# Substitutions in a minibinder against a Thoeris anti-defense 2-like protein

The target was a Thoeris anti-defense 2-like domain-containing protein from Caudoviricetes.

Target sequence: MKSSYSFEAALEHMKEGGKVSREGWNGKGLTAFITDLHIADHHTQMFVLQSASGYNQWVPSASDLLARDWQLHKIE

Starting binder: NSPEELERKNREFMINMLAQIFTIVFKDYQKKGIKITKEEMKDLIRKAGEQLAKIPGLTKDDSDVDEVIDLLLKNPDVKDYVKEALQ

Predicted structure:
């Protein structure tokens, strides 16, 4: 909450295994992350959005990509 | 809302994500002429599910493999490749 980041910084954090959220999500319990899957010689990365209703594949909106209110969560 | 509803939705998430991933993999295999057996295909899907199960709240279930295959058989991009592997 104390820091606000660009999507570029949030993306780098997710690539490092971190979770992110937007201040504009107003504590709705939403977090985003990347899952990495290694299948034979394929490395596939997928965006995931976690909410109280479970996990969903996430497609960032233009608003998400342009946002500067990203919060980087500590890896636990 | 209920633990049972959450578990069902998370399982659907796993199955749908695996189907999307294997659409990518099997399109590439089809392009390259790589042939796999039924058991090799199931093993690849099973091992991918094990990786997803590392996400908190997700659990692997070997019956998910058949559901993933059923979705791939409905996908025109890869259905023929998958049918051939199942022979």
């Amino acid at each position: 909450m104390k820091s606000s980041y660009s999507f570029e910084a949030a993306l780098e954090h997710m690539k490092e295994g971190g979770k992110v959220s937007r201040e504009g999500w107003n504590g709705k319990g939403l977090t985003a992350f990347i899952t990495d899957l290694h299948i034979a010689d394929h490395h596939t990365q997928m965006f995931v959005l976690q909410s109280a209703s479970g996990y969903n594949q996430w497609v960032p909106s233009a608003s998400d990509l342009l946002a500067r209110d990203w919060q980087l969560h500590k890896i636990e | 809302n209920s633990p049972e509803e959450l578990e069902r939705k998370n399982r659907e998430f796993m199955i749908n994500m695996l189907a999307q991933i294997f659409t990518i993999v099997f399109k590439d295999y089809q392009k390259k002429g790589i042939k796999i057996t039924k058991e090799e295909m199931k093993d690849l899907i099973r091992k991918a599910g094990e990786q997803l199960a590392k996400i908190p709240g997700l659990t692997k279930d070997d019956s998910d493999v058949d559901e993933v295959i059923d979705l791939l058989l409905k996908n025109p991009d890869v259905k023929d490749y998958v049918k051939e592997a199942l022979q």

All structures and binding outcomes described here were computed rather than measured.

## Trial 1: Phe13→Leu + Asp28→Glu

With Phe13→Leu + Asp28→Glu in place, the target was predicted to be engaged far worse than by the starting design. In the binder's first helix, Phe13 had rested against target Val48, Tyr55 and Asn56, while Asp28 had hydrogen-bonded to target His42. The variant could not be placed reliably on the target, so its contacts were unknown, and either substitution could have been responsible.

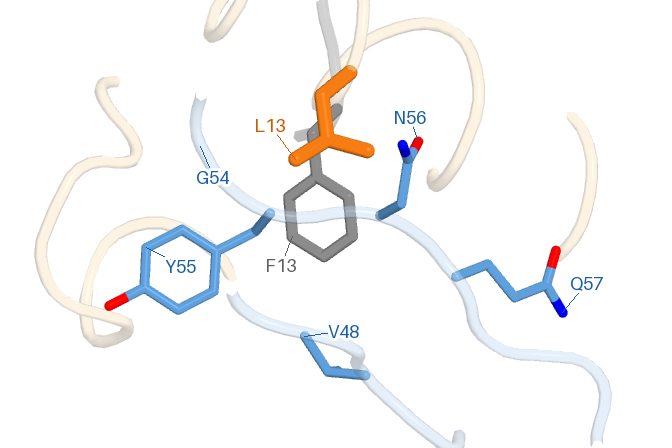
Phe13→Leu near target Val48, Tyr55 and Asn56, with the old side chain gray, the new one orange and target residues blue. The close-ups each come from a single predicted structure, whose polar contacts are dashed; a bond that most other predictions lack is treated as absent in the text.

## Trial 2: Phe22→Leu + Gln51→Leu

In the computational screen, Phe22→Leu + Gln51→Leu was predicted to weaken binding. Binder position 22 lost its contact with target Ile39, as did binder Ile21 and Ala48. In the second helix, Leu51 still met target Leu37 but could not make glutamine's hydrogen bond to the target His38 backbone. Both losses plausibly mattered.

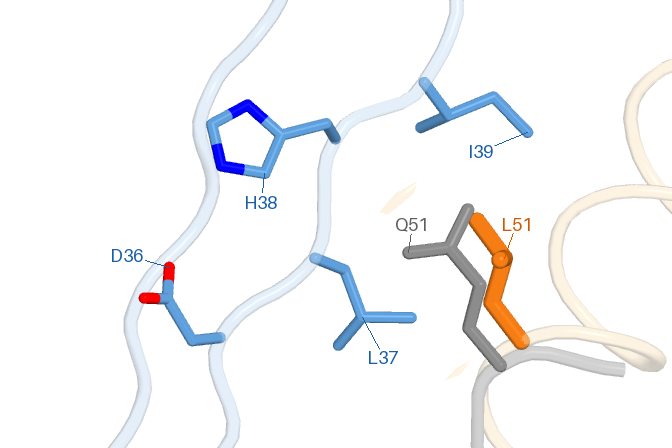
Gln51→Leu beside target Leu37 and His38.

## Trial 3: Leu52→Ile

Predicted binding strength for the Leu52→Ile variant was lower than for the best design so far. Either side chain touched target Leu37, but binder Ile21, Tyr29 and Gln51 lost contact with target Leu37, His42 and His38, respectively, while binder Phe13 gained target Gln57. Isoleucine branches closer to the backbone, which may have disturbed the surrounding fit.

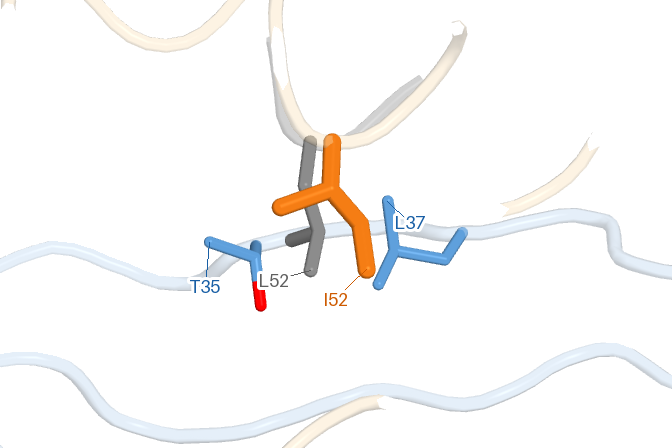
Leu52→Ile beside target Thr35 and Leu37.

## Trial 4: Ala48→Trp + Ile55→Tyr

The Ala48→Trp + Ile55→Tyr variant was computed to bind far less strongly than the best design so far. In the binder's second helix, Ala48 had sat against target Ile39, and Ile55 against target Phe33 and Tyr55. No trustworthy arrangement of the complex emerged, perhaps because one or both new rings were too bulky.

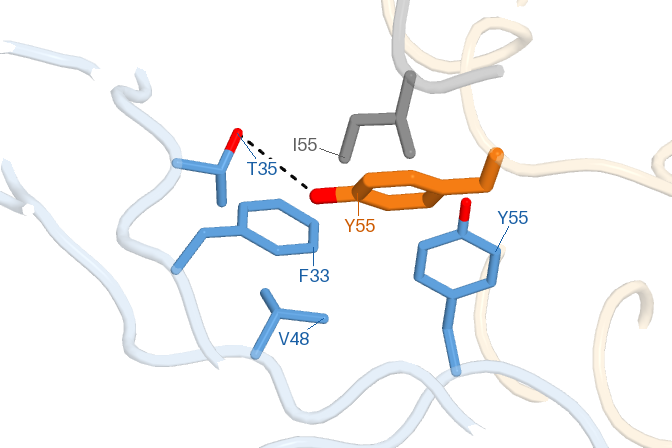
Ile55→Tyr on the binder, near target Phe33 and Tyr55.

## Trial 5: Ile21→Tyr + Leu52→Tyr

Carrying Ile21→Tyr + Leu52→Tyr, the design was predicted to be a much weaker binder than the best so far. Both tyrosines kept the old contacts and added more: Tyr21 reached target Thr44 and hydrogen-bonded to the target Ile39 backbone, and Tyr52 reached target Thr35. However, binder Gln20, Tyr29 and Gln51 each lost a contact, suggesting that the added bulk pushed neighbouring parts of the interface apart.

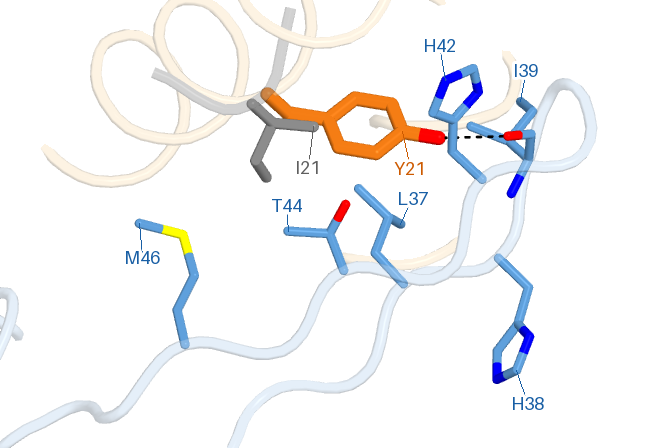
Ile21→Tyr among target Leu37, Ile39 and Thr44.

## Trial 6: Lys35→Thr + Ile55→Thr

The Lys35→Thr + Ile55→Thr variant was expected to bind about as well as the best design so far, and was not kept. Binder position 35, in a loop, had no lasting target contact either way. Binder Thr55 retained target Tyr55 but lost Phe33, while binder Met17 gained target Thr35. Isoleucine's contact with Phe33 thus appeared dispensable.

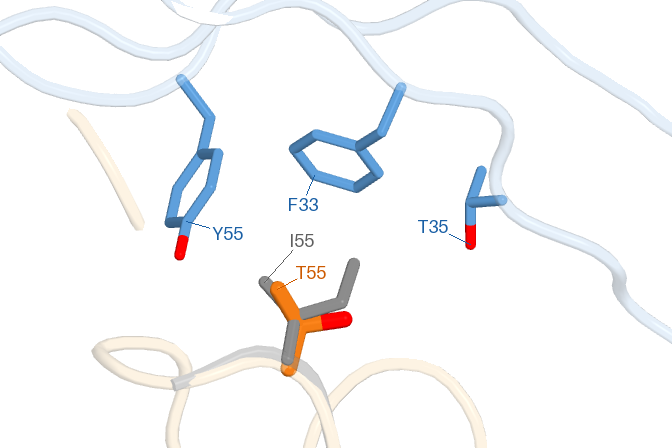
Ile55→Thr near target Phe33 and Tyr55.

## Trial 7: Ile21→Ala

With Ile21→Ala in place, the target was predicted to be engaged better than by the best design so far, and the substitution was carried forward. This first-helix position gave up target Leu37 and Ile39 and met Thr44 instead. Binder Met17 gained target Gln57, and binder Ile55 lost target Phe33. A small side chain may have let the helix settle more comfortably against the target's strands.

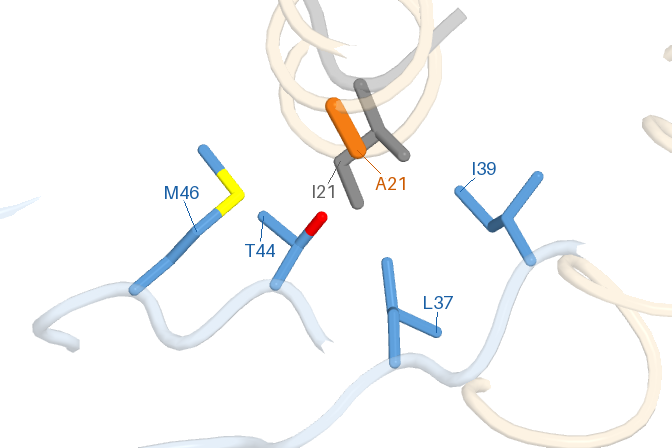
Ile21→Ala among target Leu37, Ile39 and Thr44.

## Trial 8: Gln20→Ile + Val25→Trp

Gln20→Ile + Val25→Trp was predicted to weaken binding. Binder Gln20 had contacted target Met46 and hydrogen-bonded to Gln57, whereas isoleucine only grazed them. Binder Trp25 met the same target residues as valine, Ile39 and His42, and binder Ala21 lost target Thr44. Binder Ile55 regained target Phe33, but this apparently did not offset the lost hydrogen bond or the extra bulk.

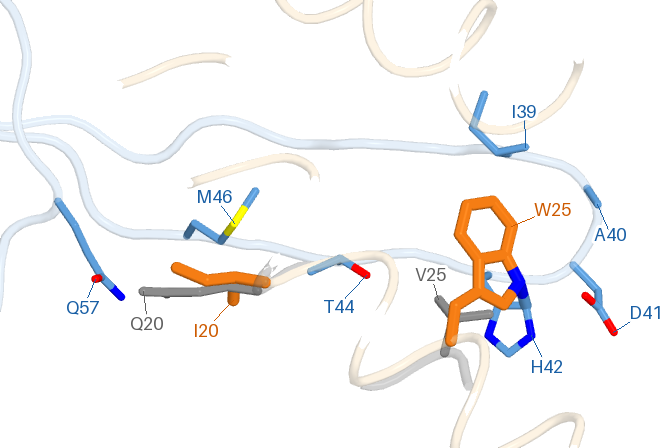
Val25→Trp and Gln20→Ile near target Ile39, His42, Met46 and Gln57.

## Trial 9: Asn1→Pro + Pro56→Leu

Modelled binding strength for the Asn1→Pro + Pro56→Leu variant was higher than for the best design so far, so both substitutions were kept. Binder position 1 remained peripheral. At the end of the second helix, Leu56 preserved the backbone hydrogen bond to target Tyr55 and added nonpolar contact with the target's Phe33 and Tyr55, taking over from binder Ile55 and Leu58 at Tyr55. Binder Lys9 also gained a hydrogen bond to the target Ser53 backbone. Leu56 seemed the likelier contributor, though it was not tested alone.

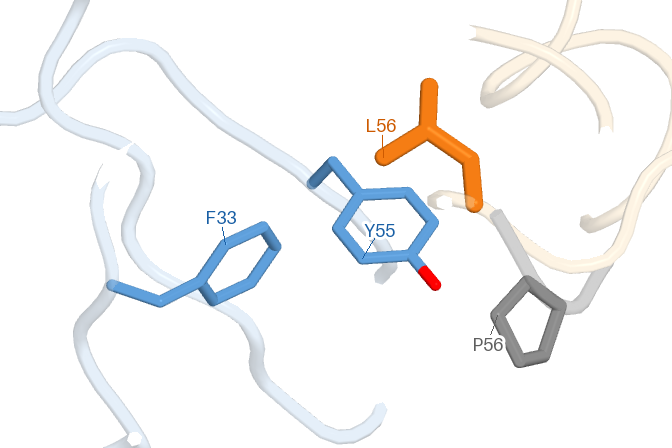
Pro56→Leu beside target Phe33 and Tyr55.

## Trial 10: Ala19→Gly + Leu52→Ala

The Ala19→Gly + Leu52→Ala variant was computed to bind more strongly than the best design so far, and replaced it. Binder position 19 made no persistent target contact. Binder Leu52 had lain against target Thr35 and Leu37, while alanine only brushed Leu37. Binder Met17 traded target Val48 for Leu37, Phe13 gained target Met46, and Tyr29 lost target His42. The freed space may have helped the first helix fit, although a contribution from Gly19 could not be excluded.

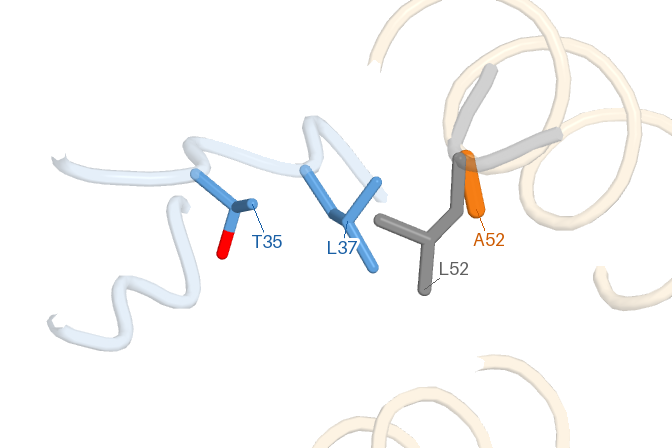
Leu52→Ala beside target Thr35 and Leu37.

## Trial 11: Phe13→Tyr + Leu56→Phe

Carrying Phe13→Tyr + Leu56→Phe, the design was predicted to be a far weaker binder than the best so far. Binder Tyr13 kept target Val48, Tyr55 and Asn56 but lost Met46 and Gln57, possibly because its hydroxyl did not fit. Binder Phe56 added target Thr35 but lost the backbone hydrogen bond to target Tyr55. Either change could have been costly.

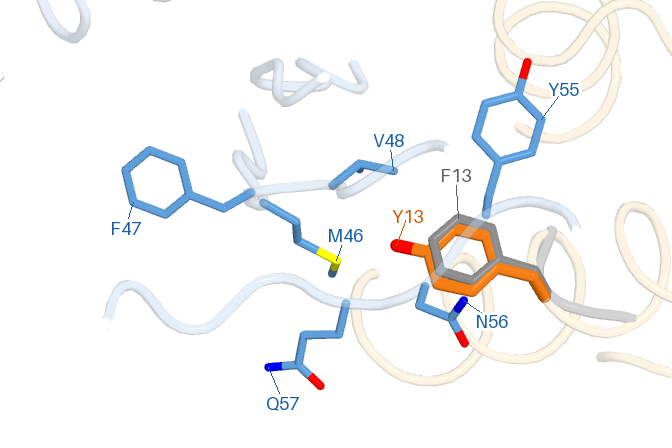
Phe13→Tyr among target Met46, Val48, Tyr55 and Gln57.

## Trial 12: Phe13→Tyr + Ala52→Arg

The Phe13→Tyr + Ala52→Arg variant was expected to bind much worse than the best design so far. Binder Tyr13 again lost target Met46 and Gln57. Binder Arg52 lay against target Leu37 and hydrogen-bonded to Thr35 and the Asp36 backbone, but binder Met17, Ala48 and Gln51 lost interactions, including Gln51's hydrogen bond to target His38. The new polar bonds did not compensate.

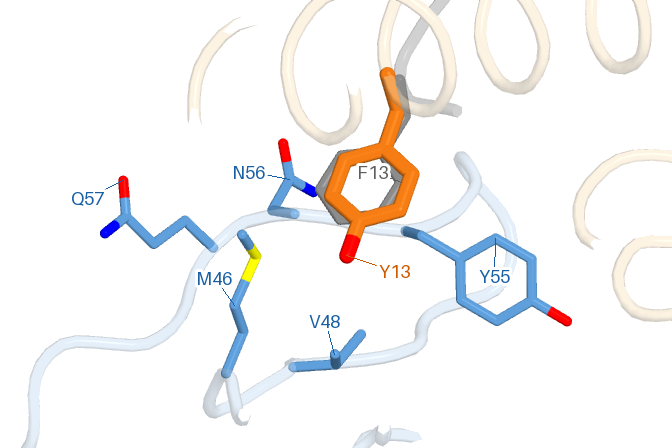
Phe13→Tyr near target Met46, Tyr55, Asn56 and Gln57.

## Trial 13: Phe13→Glu

With Phe13→Glu in place, the target was predicted to be engaged far worse than by the best design so far. Glutamate stayed against target Tyr55 and Asn56 and hydrogen-bonded to the Gln57 backbone, but left Met46 and Val48. Binder Met17 shifted from target Leu37 to Gln57. This lone substitution showed that position 13 mattered, probably because phenylalanine fitted a nonpolar patch that a charged group could not cover.

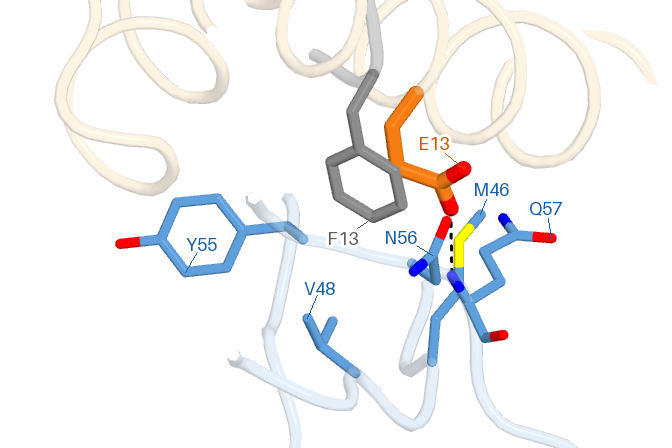
Phe13→Glu among target Met46, Val48, Tyr55 and Gln57.

## Trial 14: Asn10→Gln + Ala21→Gly

Asn10→Gln + Ala21→Gly was predicted to weaken binding greatly. Binder Gln10, longer by a methylene, still touched target Tyr55 but no longer hydrogen-bonded to its backbone. Binder Gly21 only skimmed target Ile39 and Thr44, and binder Leu56 lost target Phe33. The missing bond, the missing methyl group and glycine's tendency to loosen helices were all plausible causes.

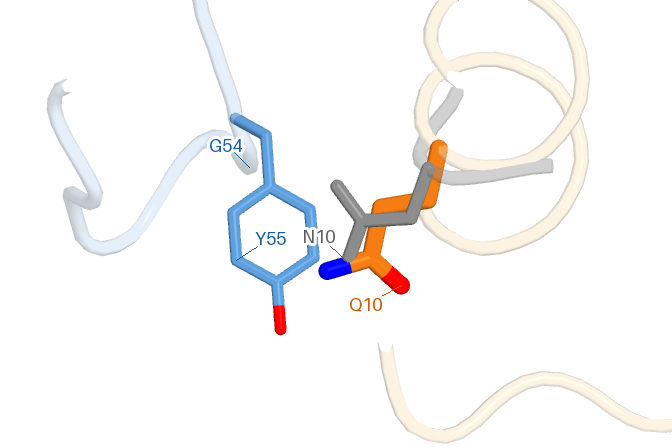
Asn10→Gln beside target Gly54 and Tyr55.

## Trial 15: Phe13→Trp + Gln20→Ala

Computed binding strength for the Phe13→Trp + Gln20→Ala variant was far lower than for the best design so far. Despite its larger ring, binder Trp13 lost target Met46 and Gln57. Binder Gln20 had by then only grazed those residues, so its removal seemed the lesser change. Binder Leu6 and Met17 also lost target Ser53 and Leu37, respectively, suggesting a displaced first helix.

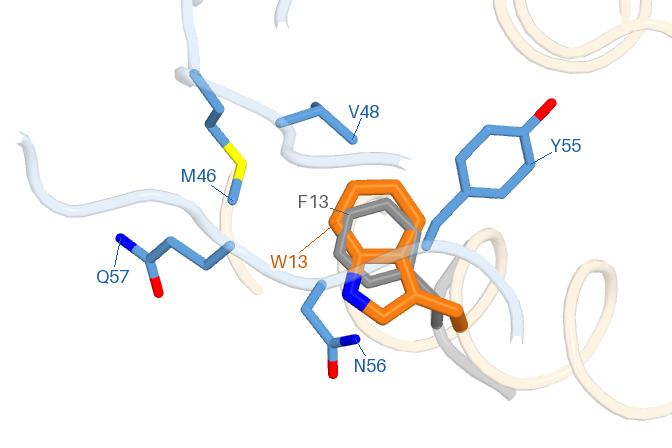
Phe13→Trp among target Met46, Val48, Tyr55 and Gln57.

## Trial 16: Phe22→Arg + Ala52→Gly

The Phe22→Arg + Ala52→Gly variant was predicted to bind far less strongly than the best design so far. The contacts did little to explain this: binder position 22 still met target Ile39, position 52 still brushed target Leu37, and binder Ile55 gained target Thr35. A charge beside nonpolar Ile39, or glycine within the second helix, may have been unfavorable.

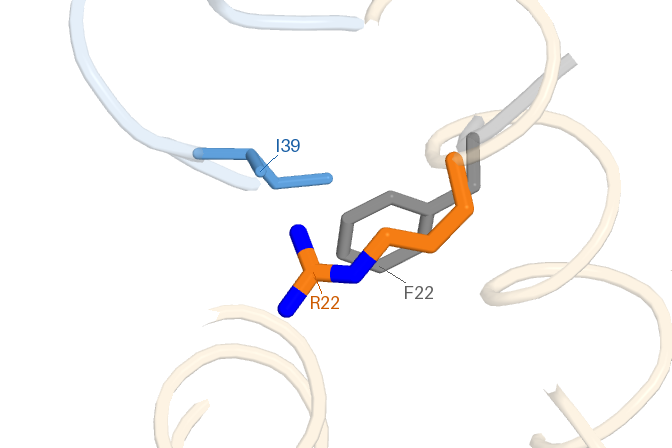
Phe22→Arg beside target Ile39.

## Trial 17: Asp28→Leu + Ala48→Val

Carrying Asp28→Leu + Ala48→Val, the design was predicted to bind about as well as the best so far, and was not adopted. Binder Leu28 lost the hydrogen bond to target His42 and scarcely reached it. Binder Val48 added target Leu37 to Ile39, and binder Leu44 gained target Ile39. The effects may have cancelled, or both may have been small.

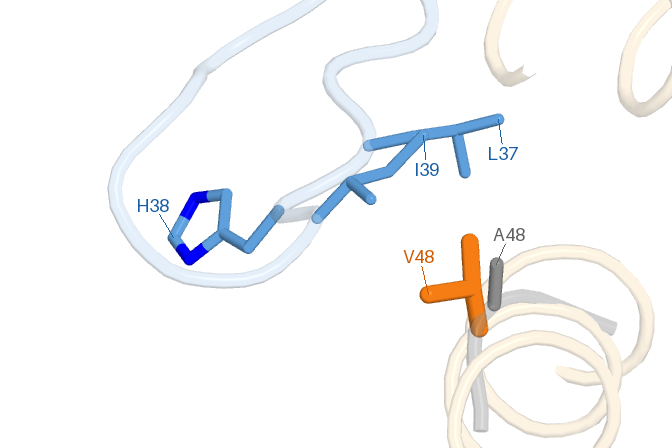
Ala48→Val beside target Leu37 and Ile39.

## Trial 18: Leu56→Met + Gly57→Phe

The Leu56→Met + Gly57→Phe variant was expected to bind worse than the best design so far. Binder Met56 kept its contact and backbone hydrogen bond with target Tyr55 but lost Phe33. In the adjoining binder loop, Phe57 remained as marginal to target Tyr55 as glycine had been. Losing Phe33 or the loop's flexibility could have accounted for the decline.

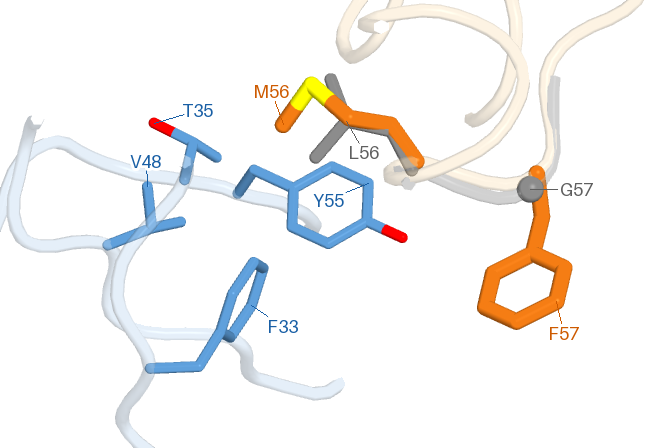
Leu56→Met and Gly57→Phe near target Phe33 and Tyr55.

## The overall best design

The best design came from trial 10 and combined Asn1→Pro, Ala19→Gly, Ile21→Ala, Leu52→Ala and Pro56→Leu. It was predicted to bind far better than the starting design, with a confidently modelled interface.

Final binder: PSPEELERKNREFMINMLGQAFTIVFKDYQKKGIKITKEEMKDLIRKAGEQAAKILGLTKDDSDVDEVIDLLLKNPDVKDYVKEALQ

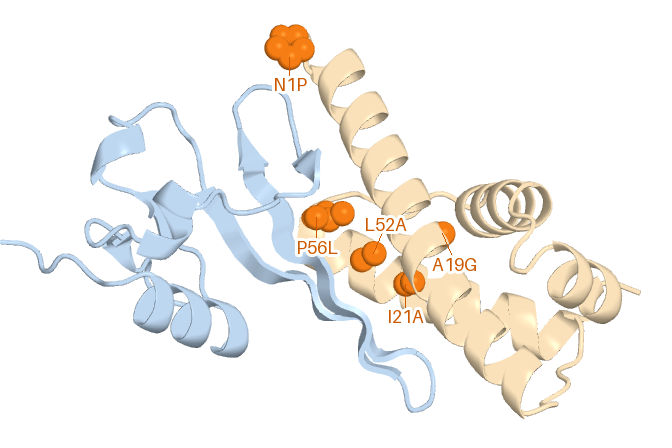
The whole final complex, with the target pale blue, the binder pale orange and side chains that differ from the start as orange spheres.

## What the predictions favored for this target

Around target Tyr55, the predictions favored binder Phe13, which also covered target Met46, Val48, Asn56 and Gln57. Every variant replacing it fared far worse, although only glutamate was tested alone. Binder Asn10 and Leu56 completed this region, with Asn10 hydrogen-bonding to the Tyr55 backbone and Leu56 combining a backbone hydrogen bond with nonpolar contact to target Phe33 and Tyr55.

Along target Leu37 to Thr44, the favored binder had alanine at 21 and 52, leaving Met17 to span target Thr35, Leu37 and Met46. Nonpolar Phe22, Val25 and Ala48 surrounded target Ile39, and Gln51 hydrogen-bonded to the target His38 backbone. Binder Asp28 bonded to target His42, though replacing it with leucine was tolerated alongside Ala48→Val.

The predictions argued against bulky side chains at binder positions 21 and 52, glycine at either, and charge at 13 or 22, with much of that evidence coming from paired substitutions. Overall, they favored a close fit with preserved hydrogen bonds to the target backbone over larger side chains that merely reached more of its surface.